The target is the exosome complex component Rrp42: MEIEAYLRGDYTRGIVAQGKRADGRKFDEFRKIEIETGYVGSKAEGSAFVNLGGTKVLAGVKMDIGTPFPDRPDEGVMTVNSELRPMASPNFELGPPNEDSVELARVVDRGIRESGTIDTKKLSIQTDDGASKVWVVFVDMHVIDNCGNLIDAAGIAALSSLLDARMPRFEGGAIVRGEWEGKLPVTCAPVPCTFAKIGSQLVLDPTIDEEYAMNARLTVTTTDTINAMQKGGSGTLTEDDIKTAVDMAFKKSEDIRRLIKG

The starting binder is a nanobody (VHH), numbered sequentially along its chain: QWQLVESGGGLVQAGGSLRLSCTASGFTSPIDLMGWYRQTAGNEREWVAFILYSGKAVYADSVKGRFTISRDNAKNTVYLQMNSLKPEDTAVYYCAAVAIAEDGGWHWGQGTPVTVSS

A model of the two together, with the target as the first chain:
Amino acid sequence: MEIEAYLRGDYTRGIVAQGKRADGRKFDEFRKIEIETGYVGSKAEGSAFVNLGGTKVLAGVKMDIGTPFPDRPDEGVMTVNSELRPMASPNFELGPPNEDSVELARVVDRGIRESGTIDTKKLSIQTDDGASKVWVVFVDMHVIDNCGNLIDAAGIAALSSLLDARMPRFEGGAIVRGEWEGKLPVTCAPVPCTFAKIGSQLVLDPTIDEEYAMNARLTVTTTDTINAMQKGGSGTLTEDDIKTAVDMAFKKSEDIRRLIKG
Amino acid sequence: QWQLVESGGGLVQAGGSLRLSCTASGFTSPIDLMGWYRQTAGNEREWVAFILYSGKAVYADSVKGRFTISRDNAKNTVYLQMNSLKPEDTAVYYCAAVAIAEDGGWHWGQGTPVTVSS
Repeated sequence: MEIEAYLRGDYTRGIVAQGKRADGRKFDEFRKIEIETGYVGSKAEGSAFVNLGGTKVLAGVKMDIGTPFPDRPDEGVMTVNSELRPMASPNFELGPPNEDSVELARVVDRGIRESGTIDTKKLSIQTDDGASKVWVVFVDMHVIDNCGNLIDAAGIAALSSLLDARMPRFEGGAIVRGEWEGKLPVTCAPVPCTFAKIGSQLVLDPTIDEEYAMNARLTVTTTDTINAMQKGGSGTLTEDDIKTAVDMAFKKSEDIRRLIKG
Repeated sequence: QWQLVESGGGLVQAGGSLRLSCTASGFTSPIDLMGWYRQTAGNEREWVAFILYSGKAVYADSVKGRFTISRDNAKNTVYLQMNSLKPEDTAVYYCAAVAIAEDGGWHWGQGTPVTVSS
């Protein structure tokens, strides 16, 4: 850890201890969110660009034909991947996916998967020869810039791209690229809300400086219910912390769902 | 086979202007994002500006108001007009592209050096 990161984290802990945030936000407040979907000219099944307080993520949905898992032969498959490039953050290095990239994809995947967001039983494919084929949904997330809270930016981008996604036409045993047969069967809109524990306080939508200062992270993904909760960091979260985070997540996620549908 | 070819770099006096261009070839789908990143000696690459296929442009704070990004979708070409150049703009400038419908990965040019003398 760089000396500058230590100093910025220490300064941020001091401000939060006073009941304030460096950018003047309330503890339960998201930064400005901008969402664009369905780019003119895009050939991907779905796409979304999200700007969350300077953190920028481009998500895309591609679909292909695959073989189902043996224990779920009539259900489609979803995969979530992320690419953390050095240009998106000065601390990232070129090379194979690292632990941070895998963790981001895992957190986003868990929120979408545990919510039953995609009706995967509608992704089975009837074939003349009786072979088990299903749609495979690839969600790829490209981090362009990291100003903190990649999880919520990427989760909103992934969800928005899934809601934008169209099903390719499937005919004669093959995908007819460029032709569409309706929308991806999305059943709900799971929205992640990520909290940083800084000293004794919880702050929603942490900046990069607040991430340097935090001792624990909690991501609460909701629909009309709690669909996932995921902790990071070595610090502890009290029962009151969890109750506070859940209450805030239900309230604030509705604002985000309105933006996504909007 | 995808290729990004940059041009327009060079030596310029502070306060001067340069126009960078980058032409992408080998892409069969629209390029969702084209942009410019730069790297100074001993530092990581940093984003400068990018432009979506729709024409939406986003700029780093350090260049906002001085740089203008644009693209020609018919030619798969992105441009960076750099005005009021400062010595701290000295870097190797890299073109970058993402086409989600292709392989979903980042594609980079070779870089074009820009030197701004005081």

All structures and changes in binding described here are predictions, not measurements.

The W106Y variant's affinity for the target is estimated to be close to that of the starting design, which remains the incumbent. In CDR3, W106 rests against target I144, whereas the smaller tyrosine meets target P86, and binder Y37 loses touch with target M87. Trading one nonpolar partner for another may explain the even result.

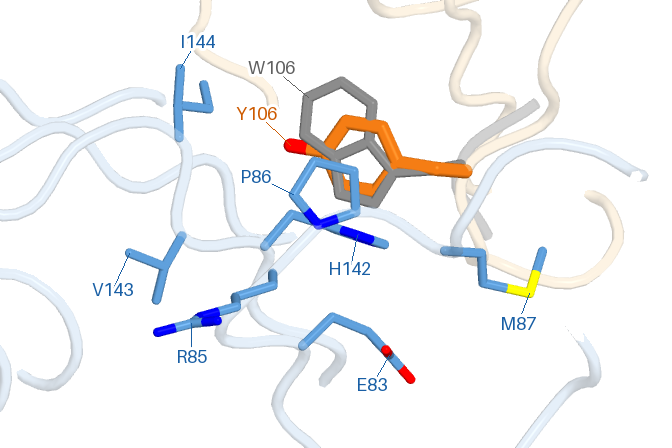
W106Y near target P86, M87 and I144, with the old side chain in gray, the new one in orange and target residues in blue. The close-ups each come from a single predicted structure, whose polar contacts are dashed; the text goes by what most predictions agree on, which may be fewer bonds.

Given L33H and G105Y, the variant is expected to fall far short of the incumbent in binding the target. L33 in CDR1 lies against target L58 and I144, while G105 in CDR3 only grazes target E83 and H142. The variant cannot be placed reliably on the target. A polar histidine plausibly suits the hydrophobic patch poorly, but the two replacements are not separated here.

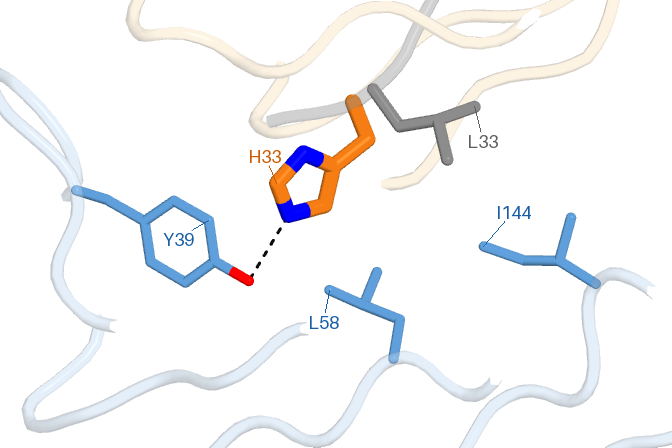
L33H with target Y39, L58 and I144.

Relative to the incumbent, A101Y leaves the predicted association essentially unaltered. The CDR3 alanine touches target K43 and A44. Tyrosine keeps both, reaches target K62 and hydrogen-bonds to target R177, while binder I100 also gains contact with K62. The contacts do not explain why this brings no advantage, and alanine stays.

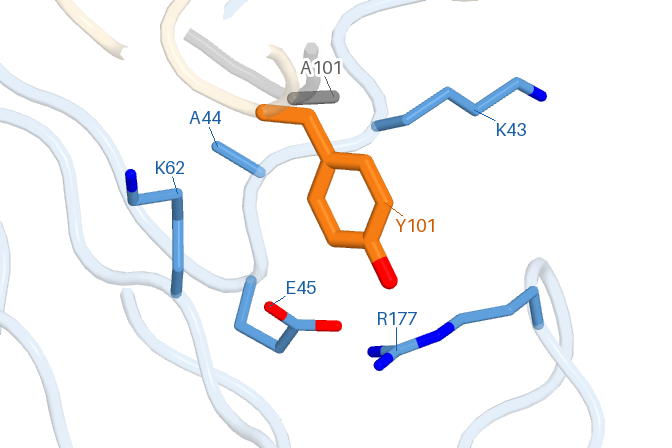
A101Y with target K43, A44, K62 and R177.

For G105N, the prediction is a neutral change. Glycine skims target E83 and H142, and asparagine only skims H142. The added amide appears to find no firm partner, and it is not adopted.

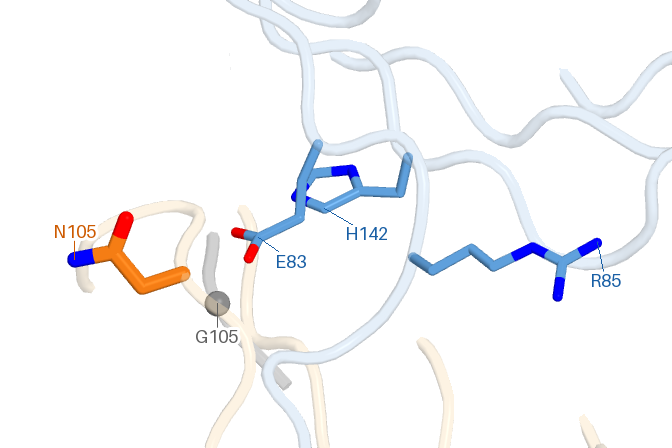
G105N with target E83, R85 and H142.

The L33D variant is modelled to engage the target less strongly than the incumbent does. No trustworthy bound arrangement emerges, so the aspartate's contacts are unknown. Leucine covers target L58 and I144, and a short, charged side chain would probably shed water there with nothing in return. This fits the earlier loss in the variant carrying histidine at this position.

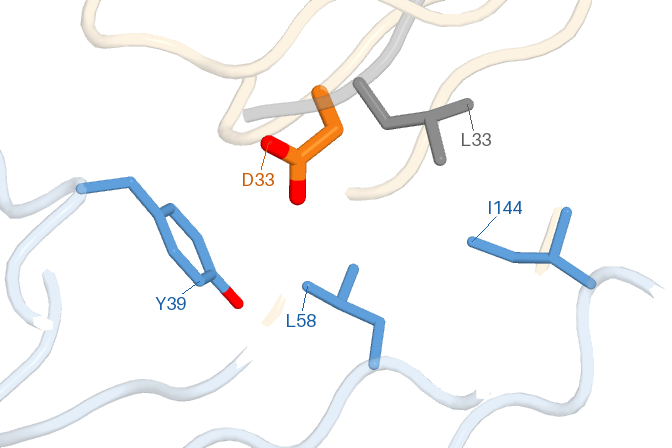
L33D with target Y39, L58 and I144.

In the variant with P30G and Y53H, computed recognition of the target is about equal to that of the incumbent. P30 in CDR1 lies along target G41, S42 and K43, whereas glycine forms a backbone-to-backbone hydrogen bond with G41. In CDR2, Y53 touches target V40 and G41; histidine keeps V40 and hydrogen-bonds to its backbone. Binder L52 also reaches target E36. New hydrogen bonds may offset lost packing, and neither replacement is kept.

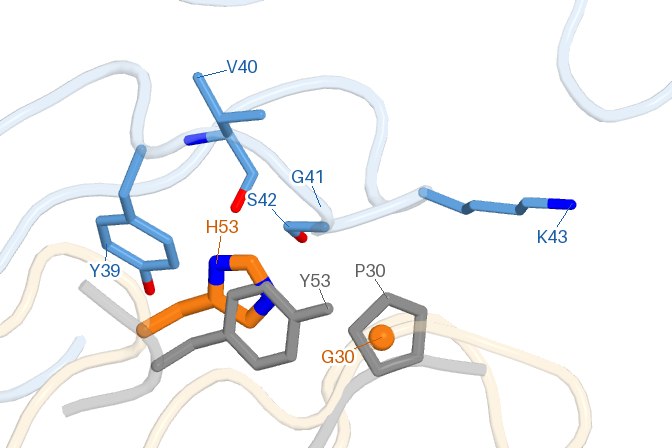
P30G and Y53H with target V40, G41, S42 and K43.

The G104Y variant's affinity is estimated to be near that of the incumbent, which stands. G104 in CDR3 hydrogen-bonds through its backbone to target H142, while tyrosine merely brushes that residue. The ring gains no firm contact, and it is unclear why losing the bond costs so little.

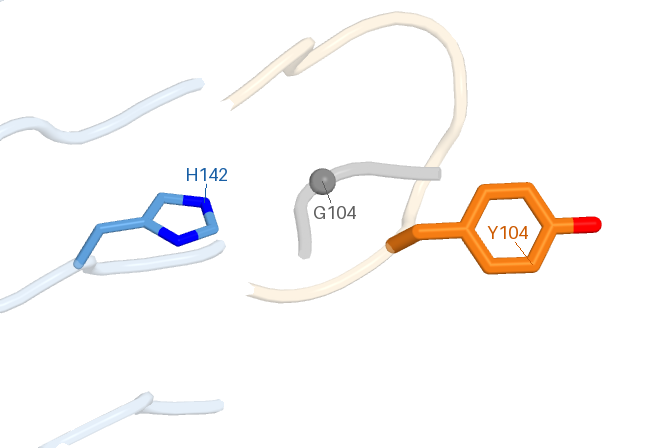
G104Y with target H142.

Given I100L, the variant is expected to surpass the incumbent in binding the target. The CDR3 isoleucine contacts target A44, L58 and G60, whereas leucine contacts target S47, L58, A59 and G60. The two side chains are alike in size and hydrophobicity, so the gain probably comes from shape: branching farther from the backbone may let leucine lie more closely along the target strand. This variant becomes the incumbent.

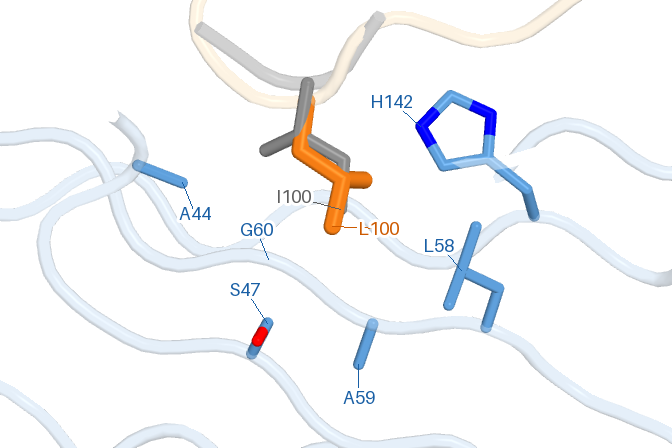
I100L with target A44, S47, L58, A59 and G60.

Relative to the incumbent, V98I and G105R together strengthen the predicted association, and both CDR3 replacements are carried forward. In the incumbent, V98 touches target L58 and H142, of which isoleucine keeps only H142. Arginine, replacing a glycine at the margin of the interface, has no stable partner. Elsewhere, binder K56 gains a salt bridge to target E34 and binder W106 a hydrogen bond to target H142, while some packing against target A59, E83 and I144 is lost. The benefit may be indirect and cannot be assigned to either replacement.

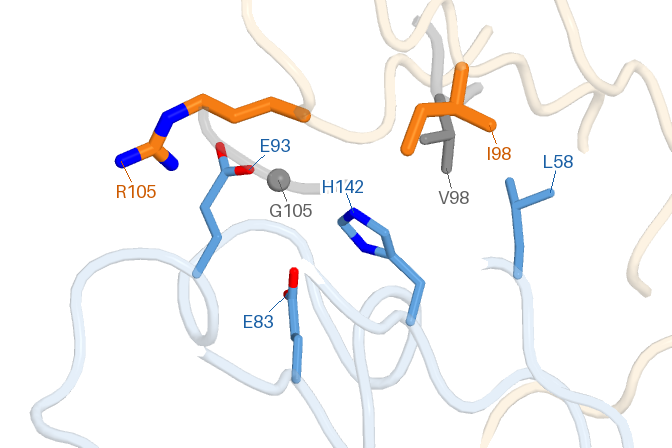
V98I and G105R with target L58, E83 and H142.

For V58D, the prediction is an improvement, and the variant takes over as incumbent. The CDR2 valine touches target F49 and K56, while aspartate touches only that lysine. A negative charge beside a positive one is plausibly favorable, although no salt bridge is modelled between them. Binder L33 and W47 gain packing against target I144, and binder Y37 hydrogen-bonds to its backbone. These gains apparently outweigh the loss of polar links to target E34, E36 and D145.

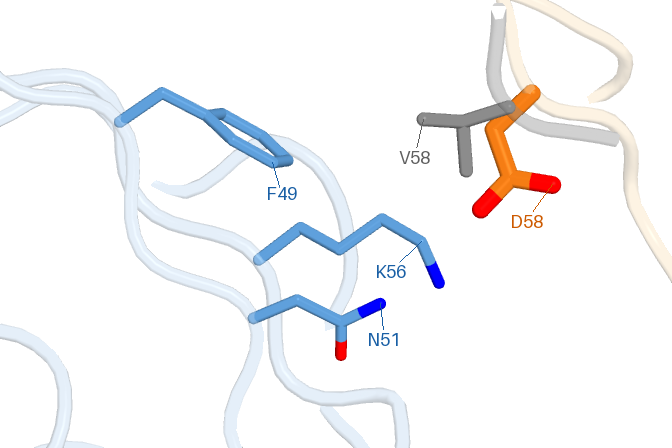
Binder V58D with target F49, N51 and K56.

The variant with Y53V and G104T is modelled to engage the target more strongly than the incumbent does. Valine keeps the tyrosine's contact with target G41 and adds target Y39, though binder P30 loses G41. Threonine preserves the backbone hydrogen bond to target H142 and also packs against and hydrogen-bonds to target D140, whose carboxylate is a natural partner for a hydroxyl. Either replacement could be responsible, and both pass into the new incumbent.

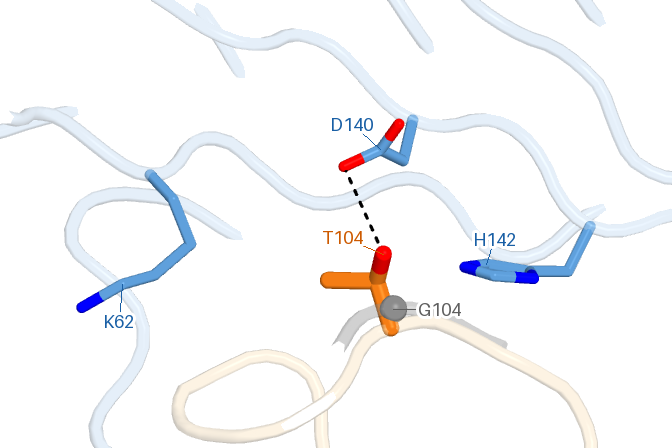
G104T with target K62, D140 and H142.

In the variant with V53S and T104Y, predicted recognition of the target is poorer than in the incumbent. Serine gives up the valine's contacts with target Y39 and G41, and binder D32 loses its hydrogen bond to Y39. Tyrosine retains the backbone bond to target H142 and still touches target D140, but no longer hydrogen-bonds to it. Lost packing, lost hydrogen bonds or both may account for the decline.

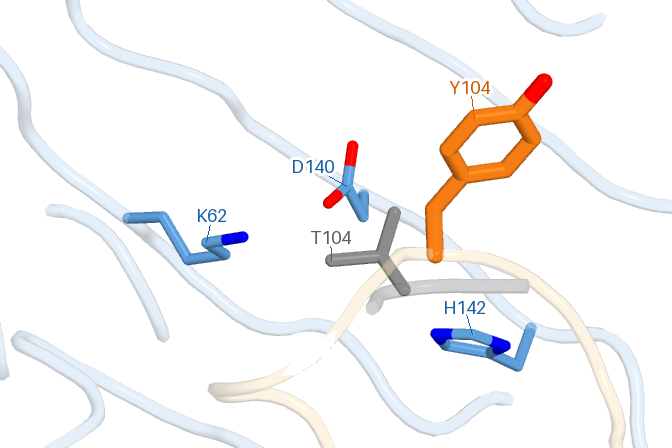
T104Y with target K62, D140 and H142.

The A101F variant's affinity is estimated to be far lower than that of the incumbent. Alanine touches target K43, whereas phenylalanine lies against target G60, V61, K62, F138 and D140. CDR1 changes too: binder P30 leaves target K43, and binder D32 abandons target Y39 for a salt bridge with K43. The ring may shift the binder's seating. Size alone is an incomplete explanation, since tyrosine is tolerated here in the starting design; its hydroxyl or the different neighboring residues could matter.

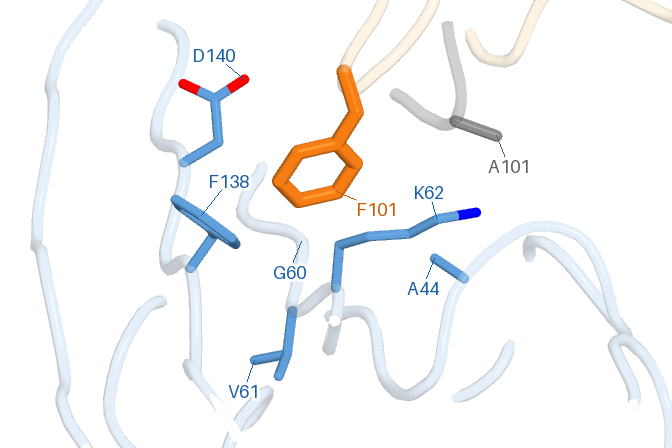
A101F, with the old binder laid onto the new pose, beside target G60, V61, K62, F138 and D140.

Given R105Y, the variant is expected to roughly equal the incumbent in binding the target, and arginine stays. Both side chains make only glancing contact with target E83 and H142. Binder I98 loses target L58 and binder T104 loses its hydrogen bonds to target D140 and H142, yet no clear penalty follows. Tolerance of tyrosine here points to histidine as the likelier problem in the variant with L33H and G105Y, although the surrounding sequence differs.

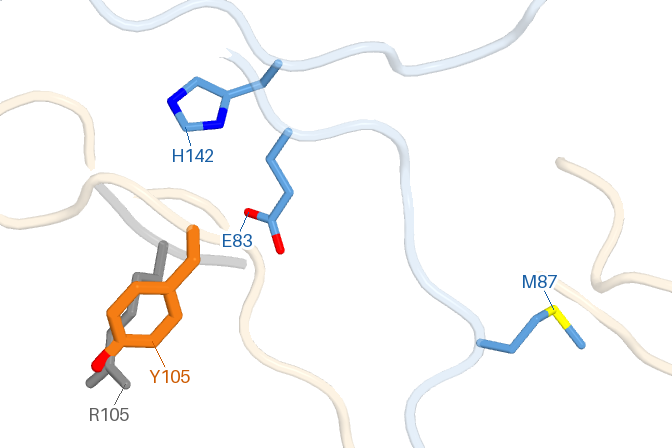
R105Y with target E83, M87 and H142.

Relative to the incumbent, the binder replacements K56Y and L100Y weaken the computed association. At position 56 in CDR2, tyrosine lies against target F49 just as lysine does. Y100 keeps target L58, A59 and G60, loses A44, reaches D140 and H142, and hydrogen-bonds to H142 and the L58 backbone. Binder S54 gains target Y39 and V40, but I98 loses target L58 and T104 its bond to target D140. The large ring may crowd its CDR3 neighbors, though neither replacement is tested alone.

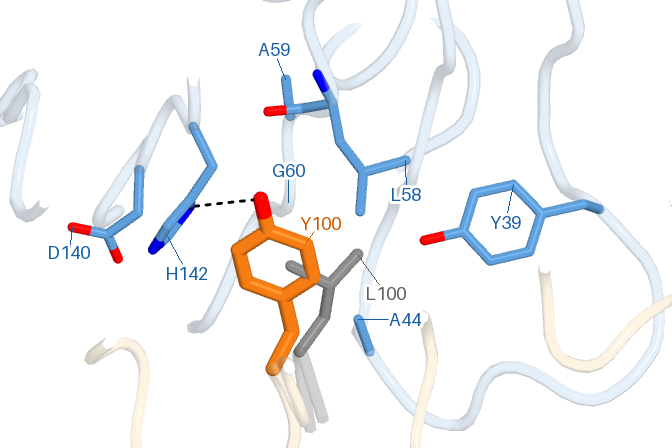
L100Y with target L58, A59, G60, D140 and H142.

For D58G, the prediction is a neutral change, and aspartate is retained. Glycine gives up the contact with target K56, and binder F50 loses target I144. This argues against charge attraction as the main reason for the V58D gain. Removing valine may matter more, which would fit both results.

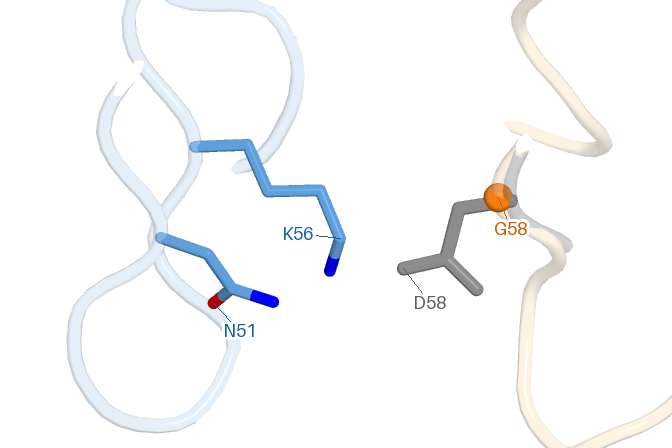
Binder D58G with target N51 and K56.

The best design overall carries Y53V, V58D, V98I, I100L, G104T and G105R. It is predicted to bind far better than the starting design, and its interface is modelled with confidence.

Its sequence is: QWQLVESGGGLVQAGGSLRLSCTASGFTSPIDLMGWYRQTAGNEREWVAFILVSGKADYADSVKGRFTISRDNAKNTVYLQMNSLKPEDTAVYYCAAIALAEDTRWHWGQGTPVTVSS

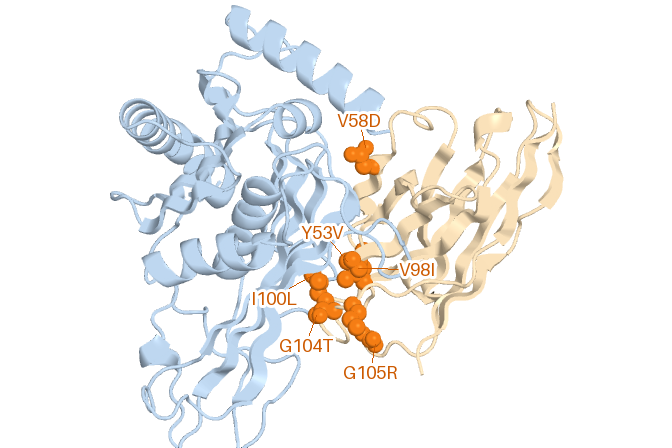
The whole final complex, with the target in pale blue, the binder in pale orange and side chains that differ from the start as orange spheres.

Against Rrp42, the predictions favor a binder that covers the exposed strand residues F49, L58 and I144 with well-fitted hydrophobic side chains, supplied here by binder L33, W47, F50, L52, I98, L100 and W106. The clearest preferences are for leucine at binder positions 33 and 100, while position 106 accepts either tryptophan or tyrosine in the starting design. Around this core, they favor the combination of a compact nonpolar residue at 53, against target Y39 and G41, and a small hydroxyl-bearing residue at 104, beside target D140 and H142. I98 and R105 are likewise supported only as a pair, and position 105 tolerates varied side chains. Binder position 58 does about as well with glycine as with aspartate, and less well with valine.

The predictions disfavor a charged, and probably any polar, residue at 33, as well as phenylalanine at 101, where alanine suffices. They also disfavor V53S with T104Y, and K56Y with L100Y. Larger aromatic side chains at 100 and 101 reach more of the target, but no variant carrying one is predicted to bind better.